User: How can a minibinder cover a surface that mixes greasy helices, positively charged arginines and an exposed strand edge? The target is an HK97 gp10 family phage protein from Sphingomonadaceae.

Target sequence: MARIRGAKEHAARLRRLTSPEAANVLTQALFTVGQNVQTDAQTSITTGAVSGNSHKPSAPGTPPNNDSGTLANNIETIIAGPLHVQVTSNAPYAAIQEFGGTINHPGGTAYFIGDGGLAVFVPDSSILSTYLPRTKPHTITLPERPYMRPAVAKNRKPGIELVRKAVNKLLSGTK

Starting binder, the initial working design: MKEKEEIIEKLINEEGLMEIVEKLIEEQLDKYDQKEPAPKKTMEMNLGEDLKKFIEKLIKLLE

Folding the sequences together gives this model.
């Protein structure tokens, strides 16, 4: 026996939150939050807030697909299940761009030593690459260049407010 | 015993329930900021079983 005043009314209100309809409403609210995070992350990338994608030629062993277009185009928001939303950055090296880290490059790039003692790298498509020495395995350390964490931080309060509005609507029984 | 009733009354009203939902969301978002054990490429918000179990528990205490 409940000793709380209005226990039947409270239980009925709480049951609305466990209904399949409520799960759909709350999932859509979470999805909207995820879409806002995705949009802000993509905007940050395309406006140059993630500097370093200047299209300069880079030394062999730099991360592939460091193009801002590839990074932005591979962010997606999905519904992974009831009450479960994911924003995923699927570009190669997406996590390394966000958090930084060390990459082990296997080597194998053909080169010769040019004037001034500087290496000149030769693509594998060149017949000359067959006759040249190749780089050894080595490591590359990259600084972090976050795009998702700032988008999440920006959307933390507005996202909670979106979910709050959805919960309040469900609890008020305006369906 | 009165303390348990006061806690239940706080949790079942609209603001108390919303505080629990906010806490669950913030815990999910805080996990994303962690660099270890491995850098993550997915930010997720999963309220699924935790919210449902919490609400069902409250209903049982009321009934």
């Amino acid at each position: 026996m409940a000793r709380i005043r209005g226990a039947k009314e409270h239980a009925a209100r709480l049951r609305r939150l466990t209904s399949p309809e409520a799960a759909n409403v709350l999932t859509q609210a979470l999805f909207t939050v995820g879409q806002n995070v995705q949009t802000d992350a993509q905007t940050s990338i395309t406006t140059g807030a993630v500097s370093g994608n200047s299209h300069k030629p880079s030394a062999p062993g730099t991360p592939p697909n460091n193009d801002s277009g590839t990074l932005a185009n591979n962010i997606e928001t999905i519904i992974a299940g009831p009450l479960h939303v994911q924003v995923t950055s699927n570009a190669p090296y997406a996590a390394i761009q966000e958090f930084g880290g060390t990459i082990n490059h296997p080597g194998g790039t053909a080169y010769f030593i040019g004037d001034g003692g500087l290496a000149v790298f030769v693509p594998d498509s060149s017949i000359l690459s067959t006759y040249l020495p190749r780089t050894k395995p080595h490591t590359i350390t990259l600084p972090e260049r976050p795009y998702m964490r700032p988008a999440v931080a920006k959307n933390r309060k507005p996202g909670i407010e979106l979910v709050r509005k959805a919960v309040n609507k469900l609890l008020s029984g305006t369906k | 015993m009165k303390e348990k009733e006061e806690i239940i009354e706080k949790l079942i009203n609209e603001e108390g329930l919303m505080e629990i939902v906010e806490k669950l969301i913030e815990e999910q978002l805080d996990k994303y900021d962690q660099k270890e054990p491995a850098p993550k490429k997915t930010m997720e918000m999963n309220l699924g079983e935790d919210l449902k179990k919490f609400i069902e528990k409250l209903i049982k205490l009321l009934e």

Advisor: It has to bury the nonpolar patches while giving charges and backbone groups suitable partners. This binder offers three helices and a short strand. All structures and binding changes here are computed, not measured.

User: In which direction do E14H, K40V and M45S push predicted binding?

Advisor: Sharply downward. On the binder's strand, Ser45 keeps the backbone hydrogen bond to the target's Val85 but loses methionine's packing against target Leu30 and Val33. His14 and Val40 both gain contacts, so uncovering that greasy patch is a plausible cause, though no edit is isolated.

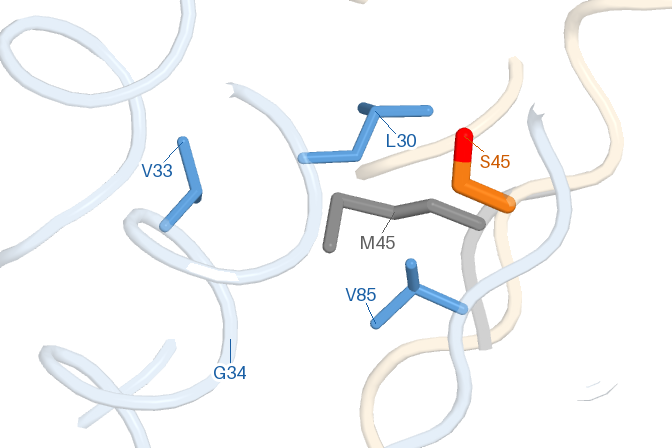
M45S beside target Leu30, Val33 and Val85, with the old side chain gray, the new one orange and target residues blue. Here and below, any dashes link polar atoms that lie close in one sampled model; some don't hold up in repeat predictions, and the text doesn't count them.

User: Are N46Q, I59V and L62I likely to reinforce the interaction?

Advisor: No, they likely undermine it severely, and the binder shifts. In its third helix, Leu62 originally nestles among target Ile4, Ala7, His10 and Ala11. Ile62 instead meets target Leu14 and Arg15, while the shorter Val59 moves to target Thr18. Gln46 gains a hydrogen bond to target His84, but the helix's original fit may matter more.

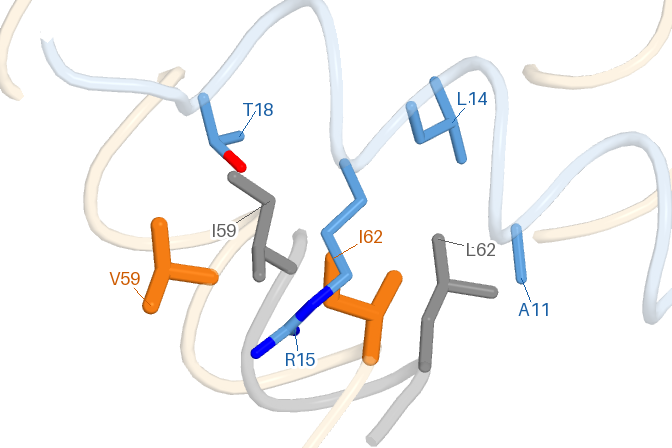
L62I and I59V near target Ala11, Leu14, Arg15 and Thr18, with the old binder laid onto the new pose.

User: State how M18I, L29I and Y32F alter the modelled interaction.

Advisor: They leave it essentially unaltered. Along the binder's second helix, Ile18 loses target Val163, Ile29 only grazes target Val152 and Arg156, and Phe32 adds packing on that same Val152. Small losses and gains may cancel.

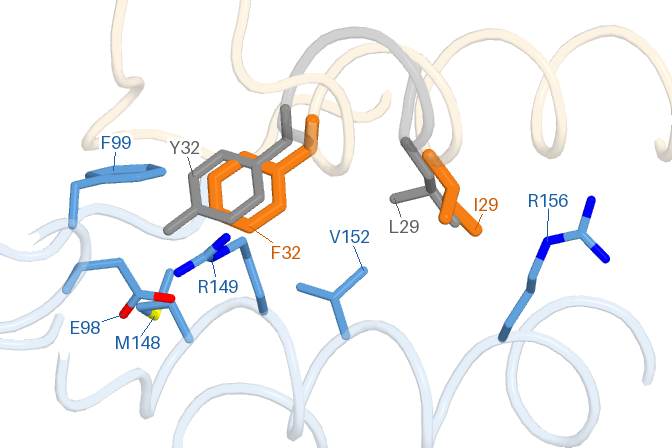
Y32F and L29I near target Met148, Arg149, Val152 and Arg156.

User: Does the mutant with L17V, M45Q and N46T show enhanced predicted affinity over the working design?

Advisor: No, greatly diminished, with no reliable pose to explain why. Valine shortens a binder side chain that rests on target Leu14 and Leu171, and glutamine brings a polar amide to the greasy site at binder position 45. Either could hurt, as could replacing the binder's Asn46 beside target His84.

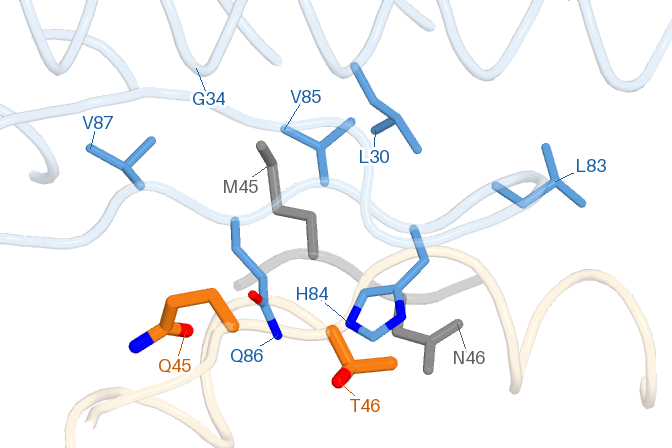
M45Q and N46T near target Leu30, His84 and Val85, with the mutant laid onto the earlier pose.

User: Which way do M18W, E22W and D33Y move predicted binding?

Advisor: Downward. The binder's Glu22 and Asp33 form salt bridges with target Arg164 and Arg156, and their aromatic replacements offer only packing. Trp18 also loses target Val167. Bulk seems a poor substitute for complementary charge along this helix.

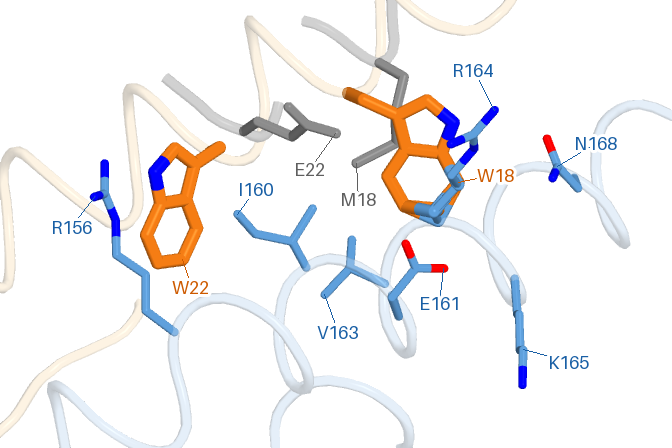
M18W and E22W near target Arg156, Ile160, Val163 and Arg164.

User: Is the interaction likely to be reinforced by E5D, M18I and E63Q?

Advisor: No, likely left as is. The binder's Asp5 gains a salt bridge to target Arg3, while neutral Gln63 gives up one to target Arg15, perhaps an even trade. Ile18 exchanges target Val163 for Asn168.

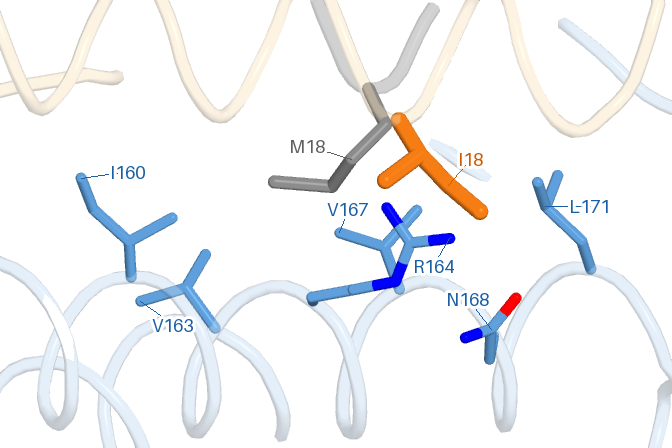
M18I near target Val163, Arg164, Val167 and Asn168.

User: How do P39V, E44S and L51Y alter the computed interaction?

Advisor: It is diminished. In the binder's loop, Val39 loses proline's contact with target Phe99. Ser44 still hydrogen-bonds to target His84 but no longer reaches Gln86. The larger Tyr51 adds contacts with target Leu17 and Leu26, apparently without compensating.

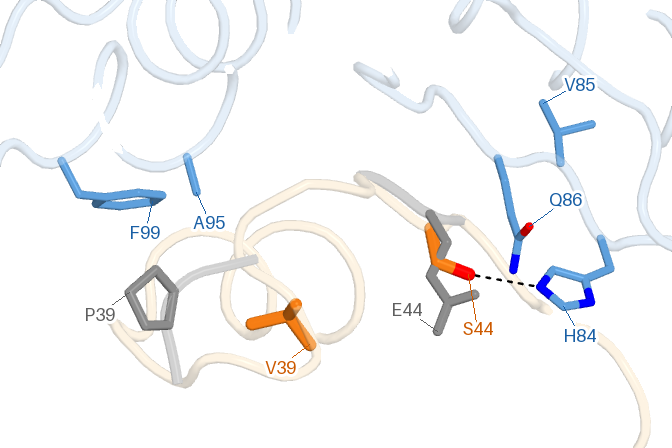
E44S and P39V near target His84, Gln86 and Phe99.

User: Does combining M18I, L29I and M45I enhance predicted affinity?

Advisor: No, it is comparable. The binder's Ile45 keeps target Leu30 and the backbone bond to Val85, though it loses Val33. Ile29 retains leucine's partners, and Ile18 again lets go of target Val163. These hydrophobic swaps seem tolerated together.

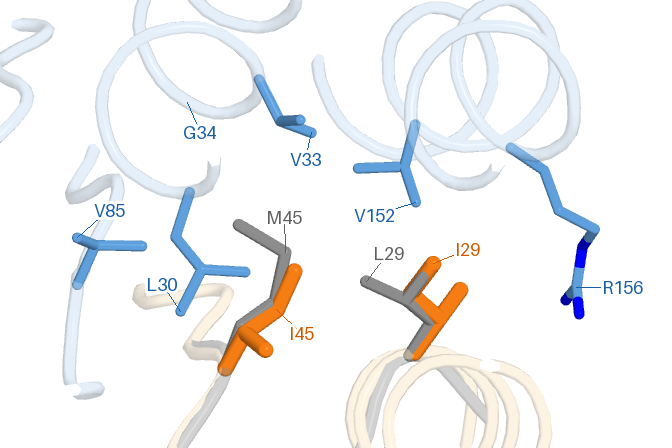
M45I and L29I near target Leu30, Val33, Val152 and Arg156.

User: In which direction do K35I and L62F push modelled binding?

Advisor: Steeply downward. The binder's Lys35 packs against target Phe99 and hydrogen-bonds to its backbone, whereas isoleucine does neither. Phe62 trades target Ile4 for Leu14, and its ring may fit poorly where leucine sits. Either edit could be responsible.

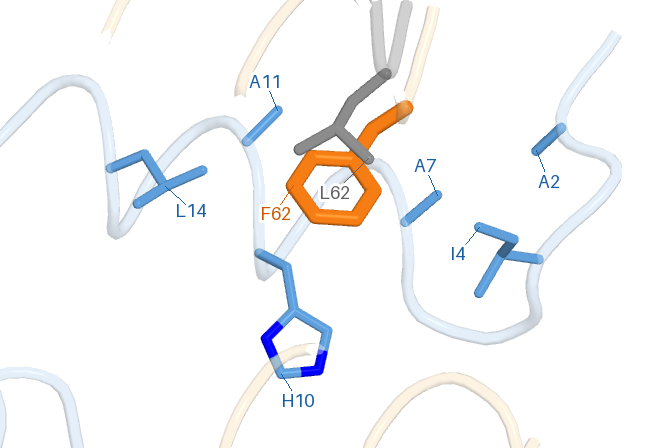
L62F among target Ile4, Ala7, His10, Ala11 and Leu14.

User: Are L17M, V21T and E44L likely to reinforce the interaction?

Advisor: No, they likely undermine it badly, and no trustworthy pose emerges. Leucine at binder position 44 cannot make glutamate's hydrogen bonds to target His84 and Gln86. Thr21 adds a hydroxyl where valine meets target Val167, and Met17 reshapes a hydrophobic contact. These are only candidate explanations.

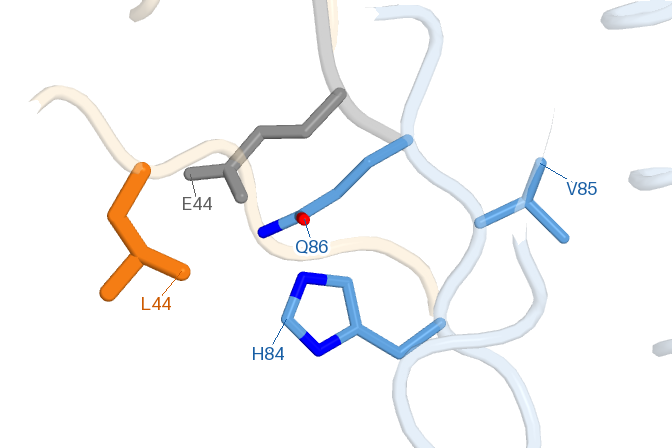
E44L near target His84, Val85 and Gln86, with the mutant laid onto the earlier pose.

User: State how L29I and M45I alter the predicted interaction.

Advisor: It is enhanced, and this mutant becomes the working design. The contacts explain little: the binder's Ile29 keeps target Val152 and Arg156, while Ile45 keeps its backbone bond but loses packing. Isoleucine's branched side chain favors strands, which may help at position 45. The earlier mutant with this pair also carries M18I, so Met18 appears preferable in this setting.

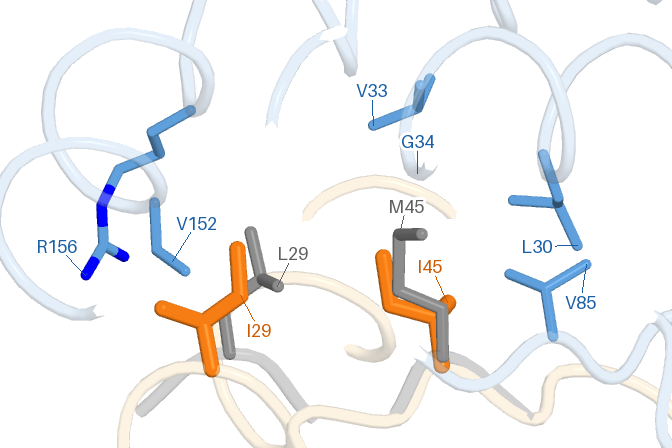
M45I and L29I beside target Leu30, Val85, Val152 and Arg156.

User: Does the mutant with E14P, Y32F and P39K show enhanced predicted affinity over the new working design?

Advisor: No, diminished. Pro14, in the binder's second helix, keeps target Leu171 but loses Asn168. Lys39 has no steady partner, and the binder's Lys35 loses its hydrogen bond to target Phe99. Phe32 again adds target Val152, so the losses may simply outweigh that gain.

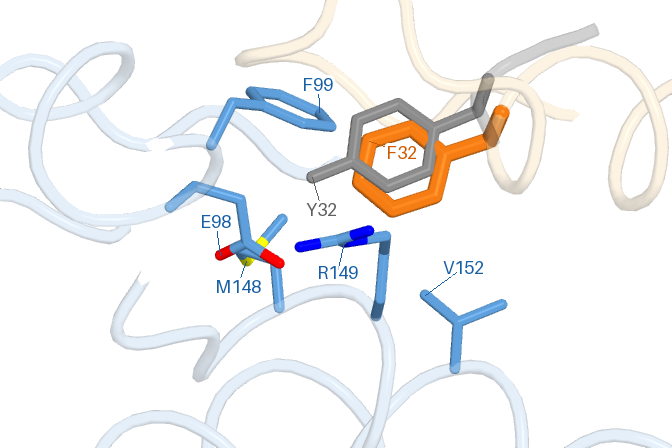
Y32F near target Met148, Arg149 and Val152.

User: Which way do K40Y, E44K and N46Q push computed binding?

Advisor: Far downward, with no dependable pose. Lys44 reverses the charge of the binder residue that hydrogen-bonds to target His84 and Gln86, which may disturb the strand pairing. Effects from the bulky Tyr40 in the loop or the longer Gln46 cannot be excluded.

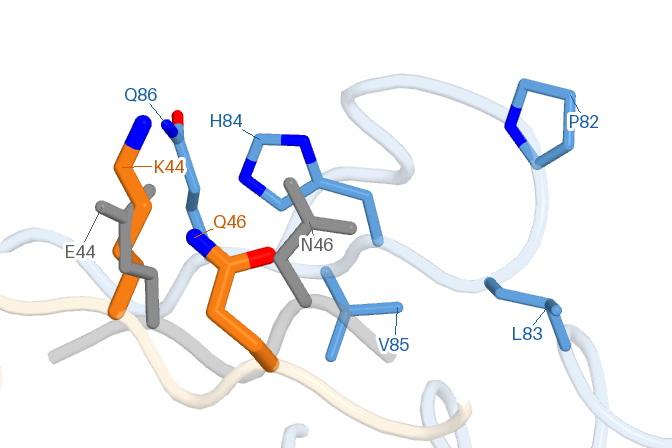
E44K and N46Q near target His84 and Gln86, with the mutant laid onto the earlier pose.

User: Is the interaction likely to be reinforced by V21H, P39K and K41G?

Advisor: Yes, likely reinforced, and all three edits carry forward into the working design. The binder's Val21 only brushes target Val163, whereas the larger His21 reaches target Leu26 and Val167, perhaps filling spare room. Gly41 keeps the backbone bond to target Ser89 and may ease the turn into the strand. Lys39 gives up proline's contact with target Phe99. No single edit can take the credit.

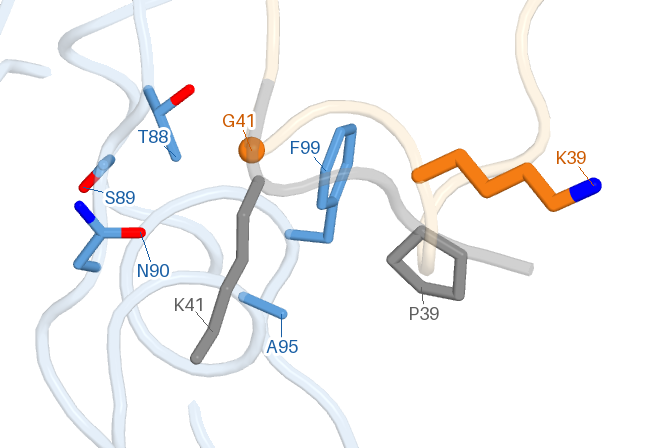
K41G and P39K near target Ser89 and Phe99.

User: How do E5D, Y32F and M43F alter the modelled interaction?

Advisor: It is diminished. The binder's Asp5 loses glutamate's hydrogen bond to the backbone of target Arg3. Phe32 adds target Met148, and Phe43 keeps methionine's partners, target Val37, Val87 and Val152. Elsewhere, the binder's Glu26 loses its salt bridge to target Arg156.

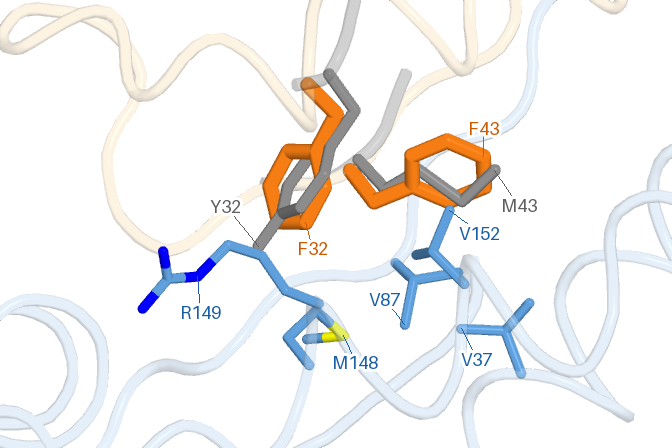
M43F and Y32F near target Val37, Val87, Met148 and Val152.

User: Does the mutant with I12T and M43F show enhanced predicted affinity?

Advisor: No, diminished. Thr12, in the binder's first helix, keeps isoleucine's contacts with target His10 and Arg13 and adds Leu14. Phe43 again meets the same valines. The contacts leave the decline unexplained, though threonine is less hydrophobic and a ring is less adaptable than methionine.

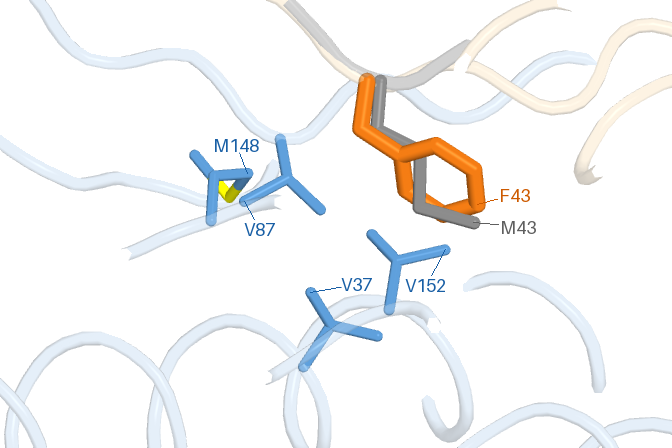
M43F among target Val37, Val87, Met148 and Val152.

User: In which direction do Y32F and M43F push predicted binding?

Advisor: Downward, so the decline does not require E5D. Both binder rings touch target Val152, and the salt bridge from binder Glu26 to target Arg156 disappears again. Every mutant with Phe43 falls behind, suggesting a poor fit among the valines, although that edit never appears alone.

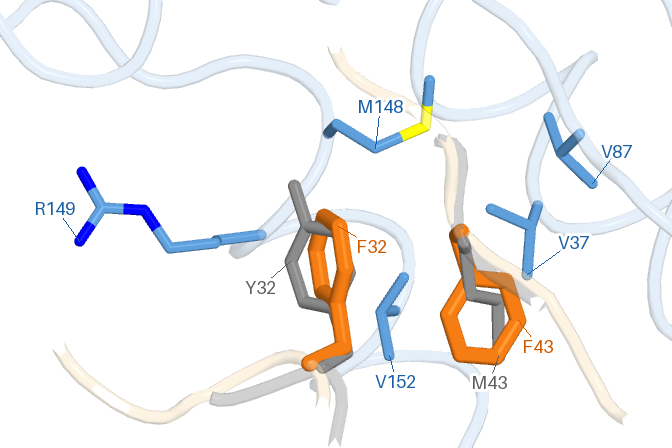
M43F and Y32F beside target Val37, Val87, Arg149 and Val152.

User: Which design comes out best overall?

Advisor: The working design with V21H, L29I, P39K, K41G and M45I. It is predicted to bind far better than the start, with a confidently modelled interface.

Final sequence: MKEKEEIIEKLINEEGLMEIHEKLIEEQIDKYDQKEPAKKGTMEINLGEDLKKFIEKLIKLLE

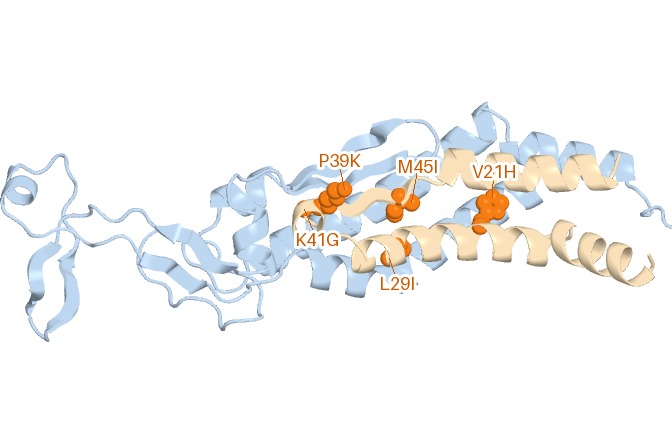
The final complex, with the target pale blue, the binder pale orange and side chains that differ from the start as orange spheres.

User: What does this target want from a binder?

Advisor: The predictions favor a strand whose backbone, from binder position 41 to 47, pairs with target Ser89, Val87, Val85 and Leu83. Its side chains alternate: flexible Met43 among the target's valines, hydrogen-bonding Glu44 toward target His84, and hydrophobic Ile45 by target Leu30.

They also favor nonpolar side chains at binder positions 17, 18, 25 and 29 against the target's helices, with room for histidine at 21. Acidic residues at binder positions 15, 22, 26 and 30 pair with target Arg164 and Arg156. The binder's Ile59 and Leu62 cover the target's N-terminal helix.

What to avoid is less certain, because the edits come in groups. The predictions lean against polar residues at binder position 45, replacing Glu44, reshaping Leu62, phenylalanine at 43, and trading the second helix's salt bridges for aromatic bulk.